Improving a nanobody against an HI0074 family protein, one design at a time

The target is a bacterial nucleotidyltransferase substrate binding protein of the HI0074 family, and its sequence here may be one domain of a larger protein.

Target sequence: MIDPIPRWAYRFDNYHRALILLEEAINLDRPLSQLEKEGLIQRFEYTMELAWKTLKDYLESEGLVLEPITPRTIIRSAFEARIIHQGDTWQQALDARNRMAHTYNLATFERVLTEIRDHYFTAFKELDEFLAPRRLEIDPP

The binder is a nanobody, numbered sequentially along the chain shown rather than by an antibody scheme.

Starting binder sequence: EVQLVESGGGLVQTGDSLRLSCAASGSLFDVLEEAWFRQAPGKQRELVARVVSENWFDYADFAKVRFTISRDTAKQTVYLQMSSLRPEDTAVYYCAVLVNYRSYWGQGTQVTVSS

Predicted starting complex, target first:
Amino acid sequence: MIDPIPRWAYRFDNYHRALILLEEAINLDRPLSQLEKEGLIQRFEYTMELAWKTLKDYLESEGLVLEPITPRTIIRSAFEARIIHQGDTWQQALDARNRMAHTYNLATFERVLTEIRDHYFTAFKELDEFLAPRRLEIDPP
Amino acid sequence: EVQLVESGGGLVQTGDSLRLSCAASGSLFDVLEEAWFRQAPGKQRELVARVVSENWFDYADFAKVRFTISRDTAKQTVYLQMSSLRPEDTAVYYCAVLVNYRSYWGQGTQVTVSS
Repeated sequence: MIDPIPRWAYRFDNYHRALILLEEAINLDRPLSQLEKEGLIQRFEYTMELAWKTLKDYLESEGLVLEPITPRTIIRSAFEARIIHQGDTWQQALDARNRMAHTYNLATFERVLTEIRDHYFTAFKELDEFLAPRRLEIDPP
Repeated sequence: EVQLVESGGGLVQTGDSLRLSCAASGSLFDVLEEAWFRQAPGKQRELVARVVSENWFDYADFAKVRFTISRDTAKQTVYLQMSSLRPEDTAVYYCAVLVNYRSYWGQGTQVTVSS
């Protein structure tokens, strides 16, 4: 019968699309308005959410038992499995996401924008580059 | 219903250049990325290059210097420019496209590099 593609492949396609949108915001060739900066942060948070959920689904598809299921434990498992390589950068990205959820502070806001551009986006691209060839090899049902 | 057709392969000598083309025979919507893969006899298929946006390219280590992926969105065509070809580049080359939860693959084009 027709088998659906693996869950991680569906999740990856959403991650990949989210990452393209984040790239567009990062690469705007002009100064960002405050509303656009807030939008960039929202795209970062959404991309981060999809990243760890895609990793969860991928690791499960590879036969790993994951316990407990939290963003940090999933990222640690992905690092141990050599799917991602910059463990500190990923943990800092989680910390940044958590800070933005709880604190309004203009200096913190601007610092996170810089960190996304300089460090976190590159880490997200590395994950995409790991998964994309594997995703392309999957035939649709 | 979309079909991908590769062309431009053939027999060449070490040091030569080739340009591979991949054309879509139907309308593609919401293309997320285009890629080239290759498969040498007895080996697993491997990524050569992919393009996601005008500023986002991903190349295998062996391809970073010698190969360039590009696309013409208006023609729905993806290219692979290969230069300084070596016998190790002998393989069937496939194009692939990722579109909204589905990948499409061409039939492949043979590239043979003689010493």

Each design's effect was worked out by comparing how a structure prediction model rated its interface with that of the running best, so structures and outcomes alike are computed, not measured.

In the starting model, the nanobody sat against helices of the target and a short loop near the target's C-terminal end. From CDR1, L32 packed on the target's H16 and hydrogen-bonded to it through its backbone, while the side chain of E33 also hydrogen-bonded to H16 but lay near D128, a like charge. From CDR2, R50 formed a salt bridge with the target's D128 and packed on A132, V52 packed on H16 and I20, and W56 covered L19, E23, K125 and D128. D58 rested against E129, another pair of like charges. From CDR3, L98 and S103 met the target around L136, and Y101 reached Y10, D13 and N14. Framework residues F37, R45, L47 and W105 completed the contact, with R45 forming a salt bridge with the target's E137.

The first design carried the mutation Y101→D, in CDR3. It was far less likely to bind, by the model, and the start remained the running best. Y101 had packed on the target's Y10 and D13, hydrogen-bonded to N14 with its side chain, and used its backbone to hydrogen-bond to D13 and R135. With D101 the model no longer settled on a reliable placement. A likely reason is charge: the mutation put an acid where the target already has one, D13.

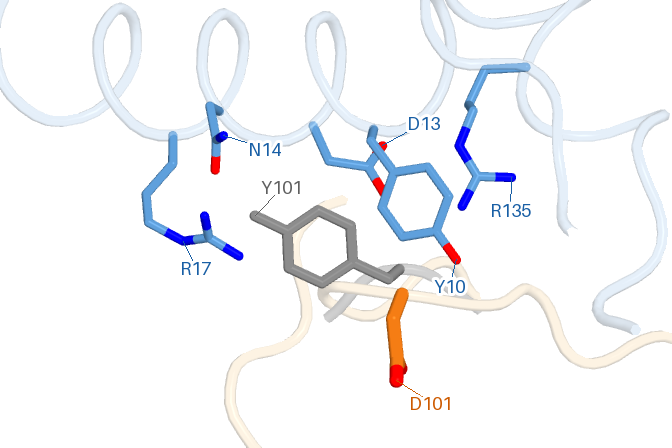
Y101→D laid onto the earlier design's pose, with the old side chain gray, the new one orange and the target's Y10, D13, N14, R17 and R135 blue. Throughout, dashed lines are the polar contacts of just the one model drawn; only those that persist from model to model count as bonds in the text.

Next came D30→E, in CDR1, which keeps the negative charge and lengthens the side chain. This design was more likely to bind, by the model, and E30 was carried forward. The contacts do not explain why, since neither D30 nor E30 held a steady contact with the target. Around them, Y101 gained a hydrogen bond to the target's R17, while N100 lost its own to R17 and the backbone of Y101 lost one to D13.

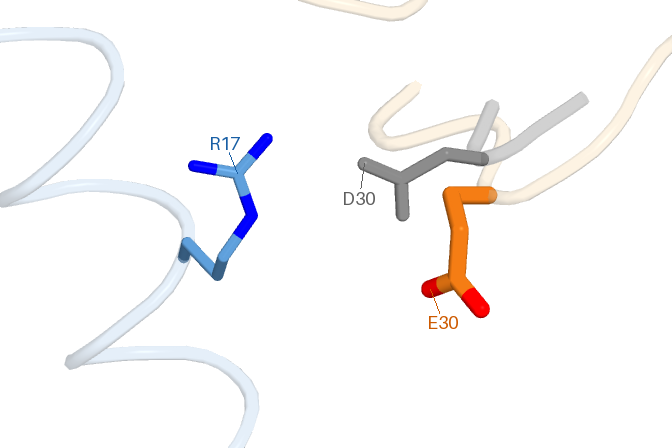
D30→E, with the target's R17.

R50→T was then tried in CDR2. The mutation was computed to be highly unfavorable, so R50 stayed. In the running best, R50 formed a salt bridge with the target's D128 and packed on A132. Threonine is shorter and has no charge, so it cannot replace that salt bridge, which probably accounts for much of the loss. The model gave no trustworthy position for T50.

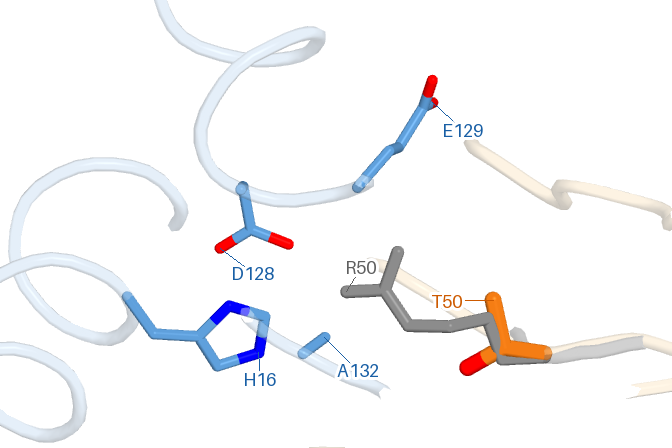
R50→T laid onto the earlier design's pose, with the target's H16, D128, E129 and A132.

The following design changed L32→F, in CDR1. It was far less likely to bind than the running best, by the model, and was set aside. L32 packed on the target's H16, R17 and I20, and its backbone hydrogen-bonded to H16. Phenylalanine is also hydrophobic, but it is larger, so the space beside H16 may be too tight for it. The model could not place F32 with confidence.

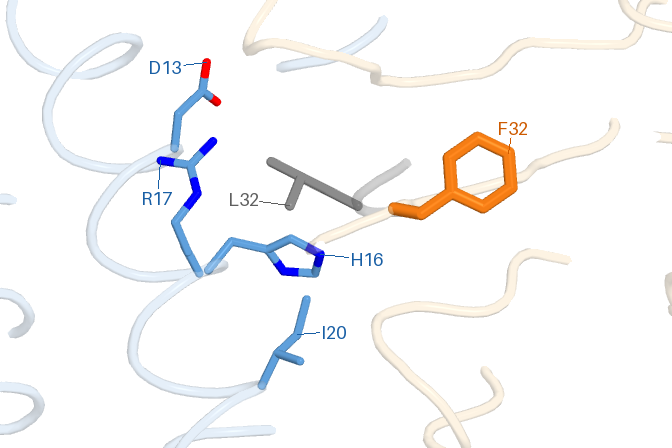
L32→F laid onto the earlier design's pose, with the target's D13, H16, R17 and I20.

W56→Y, in CDR2, exchanged one aromatic side chain for a smaller one. By the model, binding became far less likely, and W56 was kept. The tryptophan packed on the target's L19, E23, K125 and D128 and hydrogen-bonded to E129. Tyrosine is aromatic and can hydrogen-bond too, so the missing size is the likelier cause. No dependable pose emerged for Y56.

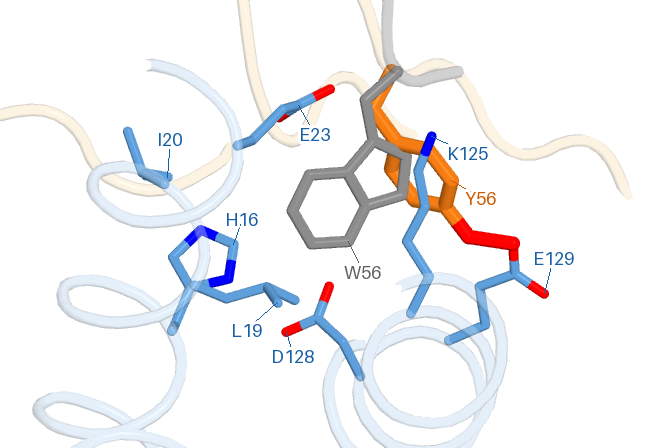
W56→Y, with the target's H16, L19, I20, E23, K125, D128 and E129.

Position 32 was visited again with L32→Q. This mutation, too, was computed to be highly unfavorable, and the running best did not change. Q32 kept the backbone hydrogen bond to the target's H16 but lost the packing on H16, R17 and I20, and Y101 stopped packing on N14. Glutamine is close to leucine in size but polar, which suggests that this spot needs a hydrophobic side chain as well as one of the right size.

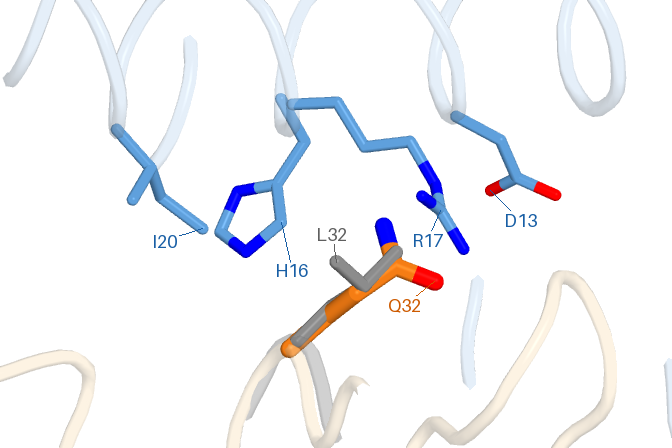
L32→Q, with the target's D13, H16, R17 and I20.

Two CDR3 mutations came together in the next design, A96→G + Y101→W. The pair was far less likely to bind, by the model, and neither was kept. A96 had only grazed the target's L136. Y101 had packed on D13, N14 and R17, hydrogen-bonded to N14 and R17, and used its backbone to reach R135. Neither new residue was placed with confidence. Tryptophan's extra bulk may have been a burden, but the two mutations were not tested apart, so the blame cannot be assigned.

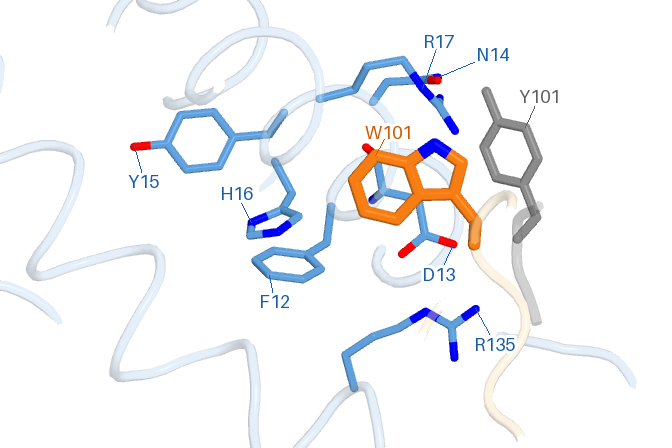
Y101→W laid onto the earlier design's pose, with the target's F12, D13, N14, Y15, H16, R17 and R135.

R50→L returned to CDR2 with a hydrophobic side chain. It was far less likely to bind, by the model, and R50 stayed in place. Leucine is bulkier than the threonine tried earlier, yet it also lacks the charge that pairs with the target's D128. That both failed points to the positive charge as the feature that matters. As with T50, the placement of L50 was unreliable.

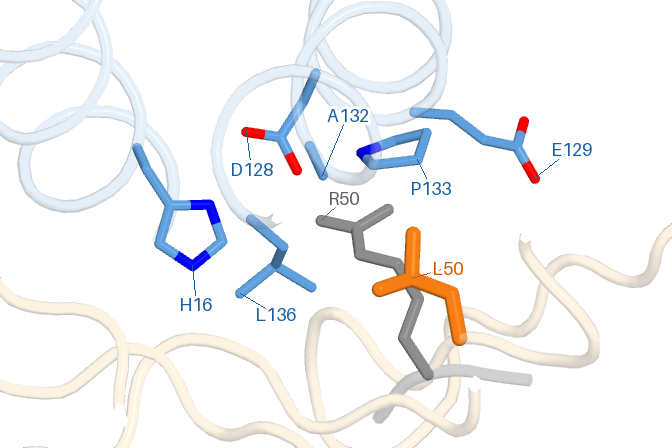
R50→L, with the target's H16, D128, E129, A132, P133 and L136.

The next design joined E33→Y in CDR1 with A96→P in CDR3. The pair was computed to be unfavorable, by a plain margin rather than a large one, and was not carried forward. Y33 gave up the hydrogen bond to the target's H16 and the closeness to D128, and packed on H16, A132 and L136 instead. P96 packed on L136. The whole pose shifted, however: R50 left D128 and A132 for a salt bridge with E23, near the like-charged K125, and L47 lost its packing on P133. The disturbed R50 may explain the result, but which mutation caused the shift is unknown.

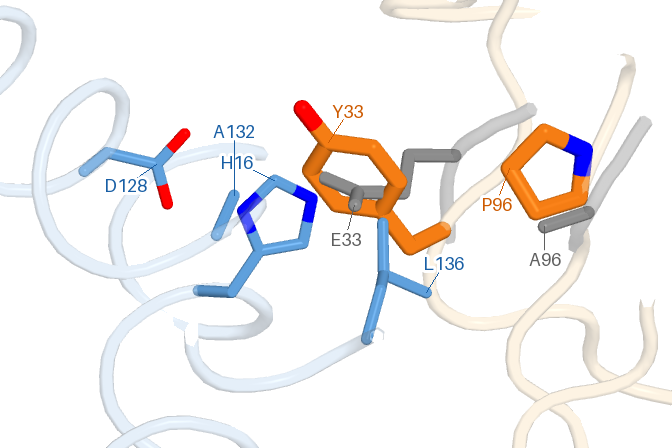
E33→Y and A96→P, with the target's H16, D128, A132 and L136.

L98→E, in CDR3, placed an acid where there had been a hydrophobic side chain. The design was far less likely to bind, by the model, and L98 was retained. In the running best, L98 packed on the target's D13. A glutamate there would bring two negative charges together, a plausible reason for the drop, and the model found no firm position for it.

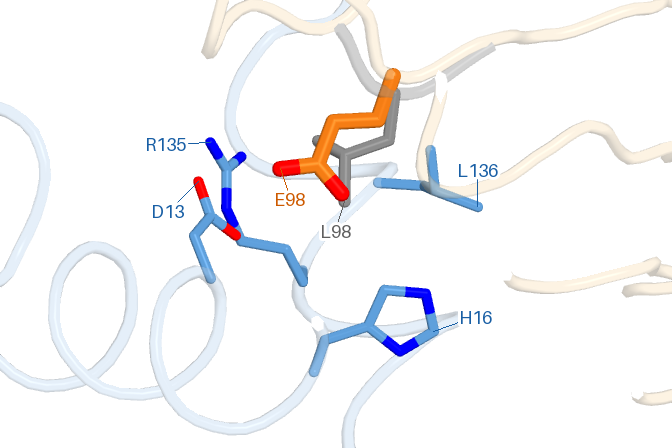
L98→E laid onto the earlier design's pose, with the target's D13, H16, R135 and L136.

F57→H followed, in CDR2. It was computed to be neutral, about as likely to bind as the running best, and was not adopted. F57 had only brushed the target's E129, and H57 held no steady contact. Y101 also lost its hydrogen bond to R17. The small part played by residue 57 is probably why so little changed.

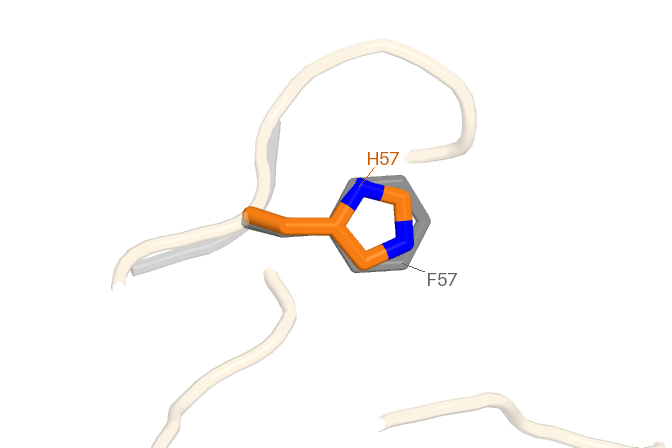
F57→H, with no target residue close enough to be drawn.

Another pair came next, D58→T in CDR2 with Y101→G in CDR3. Together they were computed to be favorable, and both were carried forward. D58 had packed on the target's E129 despite the like charge. T58 kept the packing, removed the charge and hydrogen-bonded to E129. G101 gave up all the side-chain contacts of Y101 with D13, N14 and R17 but kept the backbone hydrogen bond to R135. W56 also gained packing on I20, while E33 lost its hydrogen bond to H16. Relief of the repulsion at E129 is a reasonable explanation, though the pair does not show how much each mutation contributed.

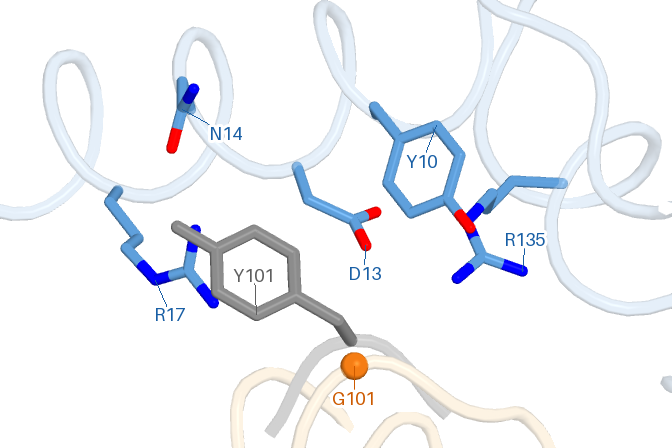
Y101→G, with the target's Y10, D13, N14, R17 and R135.

F57→T tested position 57 once more. The model saw no real difference from the running best, which was left as it was. Neither F57 nor T57 had a steady contact with the target, in keeping with a position that has little influence on the interface.

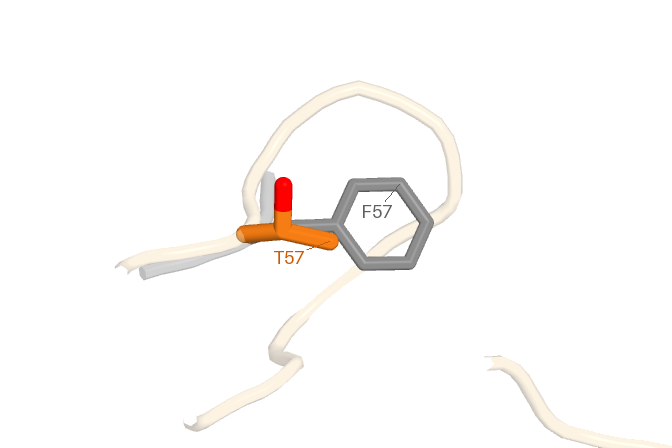
F57→T, with no target residue close enough to be drawn.

E33→F then changed CDR1 on its own. This design was more likely to bind, by the model, and F33 joined the running best. E33 had been left near the target's D128, a like charge, with no hydrogen bond to offset it. F33 packed on F12, H16, A132 and L136. Nearby, L32 gained packing on D13 and lost it on R17, A96 began to pack on L136, and L47 let go of P133. Swapping an unwelcome charge for a hydrophobic aromatic ring probably explains the gain.

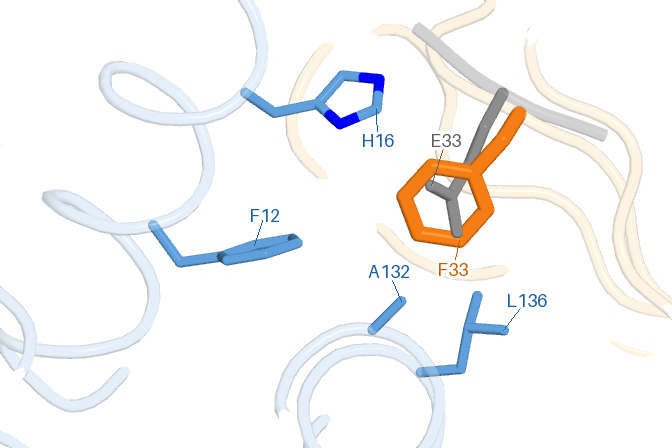
E33→F, with the target's F12, H16, A132 and L136.

V97→F, in CDR3, enlarged a hydrophobic side chain. It was computed to be neutral, and V97 remained. Both V97 and F97 only skimmed the target's L136, so the added size seems to have found no useful surface.

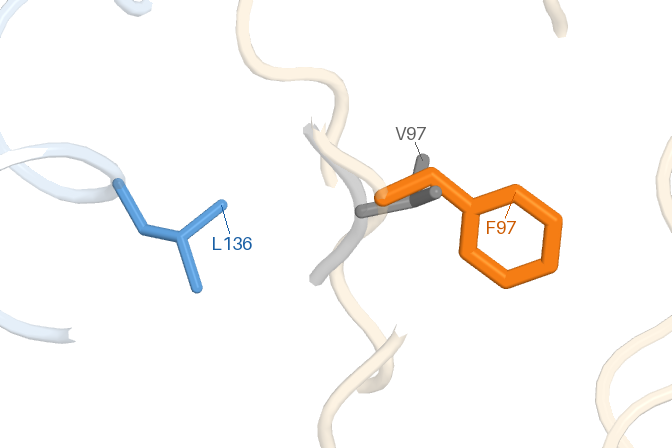
V97→F, with the target's L136.

The next design combined L32→Y in CDR1 with S103→Y in CDR3. It was far less likely to bind, by the model, and neither mutation was kept. Y32 packed on the target's H16, R17 and I20 and hydrogen-bonded to R17, but lost the backbone hydrogen bond to H16. S103 had hydrogen-bonded through its side chain to the backbone of L136 and D139, and through its own backbone to D139; Y103 had only packing on R135 and L136. E30, which in the running best packed on R17 and formed a salt bridge with it, lost both. The lost polar contacts may well explain the drop, but it cannot be divided between the two mutations.

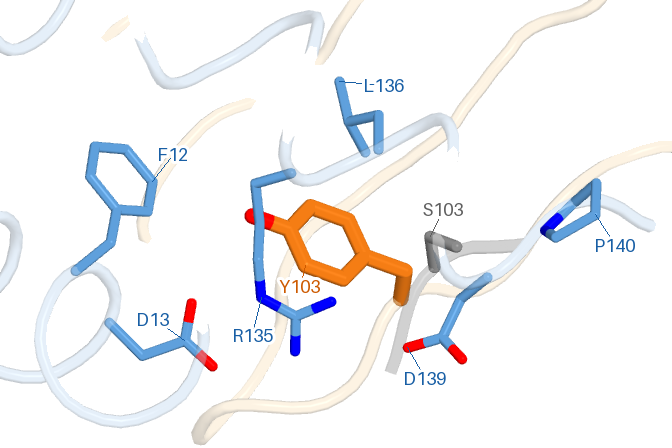
S103→Y, with the target's F12, D13, R135, L136, D139 and P140.

G101→N put a small polar side chain back into CDR3. By the model it was about as likely to bind as the running best, so G101 stayed. N101 kept the backbone hydrogen bond to the target's R135 and added a side-chain hydrogen bond to R17. That extra bond brought no computed benefit, perhaps because R17 was already paired with E30.

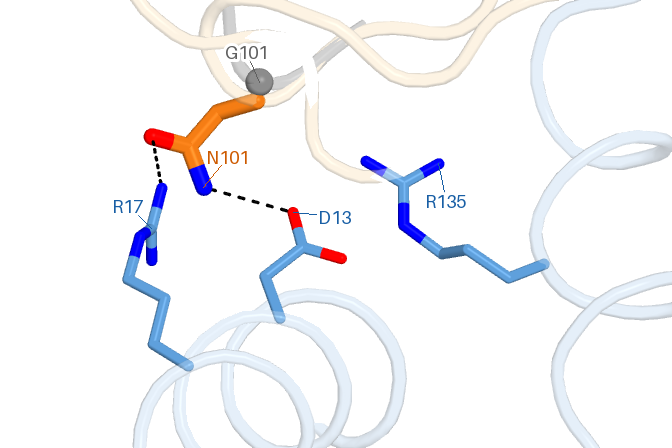
G101→N, with the target's D13, R17 and R135.

S53→G, in CDR2, removed a small polar side chain. The outcome was again neutral, and S53 was kept. It had barely met the target's E23, and G53 had no steady contact there, so there was little to lose.

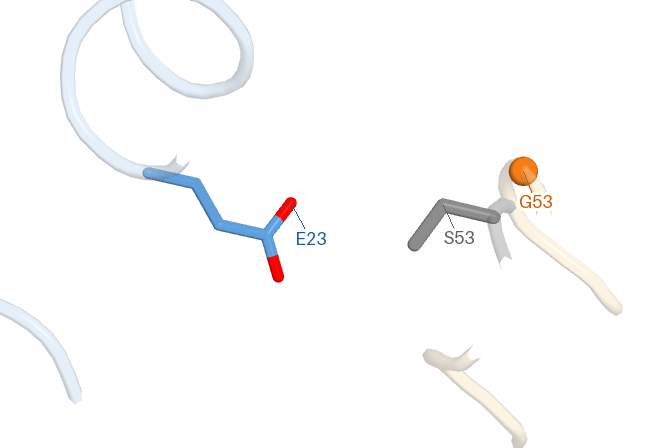
S53→G, with the target's E23.

The overall best was therefore the design carrying D30→E, E33→F, D58→T and Y101→G. By the model, it was far more likely to bind than the start.

Final binder sequence: EVQLVESGGGLVQTGDSLRLSCAASGSLFEVLFEAWFRQAPGKQRELVARVVSENWFTYADFAKVRFTISRDTAKQTVYLQMSSLRPEDTAVYYCAVLVNGRSYWGQGTQVTVSS

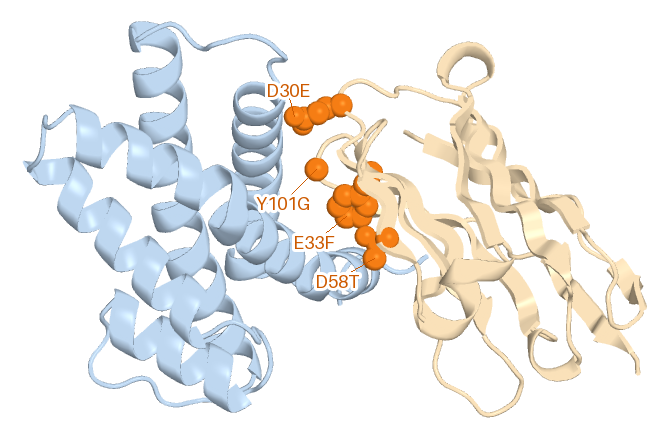
The whole final complex, with the target pale blue, the binder pale orange and the side chains that differ from the start shown as orange spheres.

What the predictions favor is a binder that matches this target's charges and fills its hydrophobic surface without crowding it. Position 50 needs a positive side chain for the target's D128, since both neutral replacements failed badly. Position 56 needs tryptophan's full size over L19, I20, K125 and D128. Position 32 favors leucine beside H16: larger phenylalanine and polar glutamine both did far worse, and tyrosine failed in a pair. Position 33 suits phenylalanine, which packs among F12, H16, A132 and L136, better than an acid near D128.

At position 58, threonine beside E129 looks preferable to aspartate, though it was tested only together with Y101→G. Position 101 accepts glycine or asparagine, while an acid near D13 is best avoided; tryptophan there failed only in company with another mutation. Position 98 should stay hydrophobic rather than acidic. Glutamate at 30 is favored and ends up paired with R17, although its first gain came without a visible contact. Serine at 103 is worth keeping for its hydrogen bonds to the backbone of L136 and D139, with the caution that its replacement was never tested alone. Positions 53, 57 and 97 made little difference in the changes tried, so they offer freedom more than gain.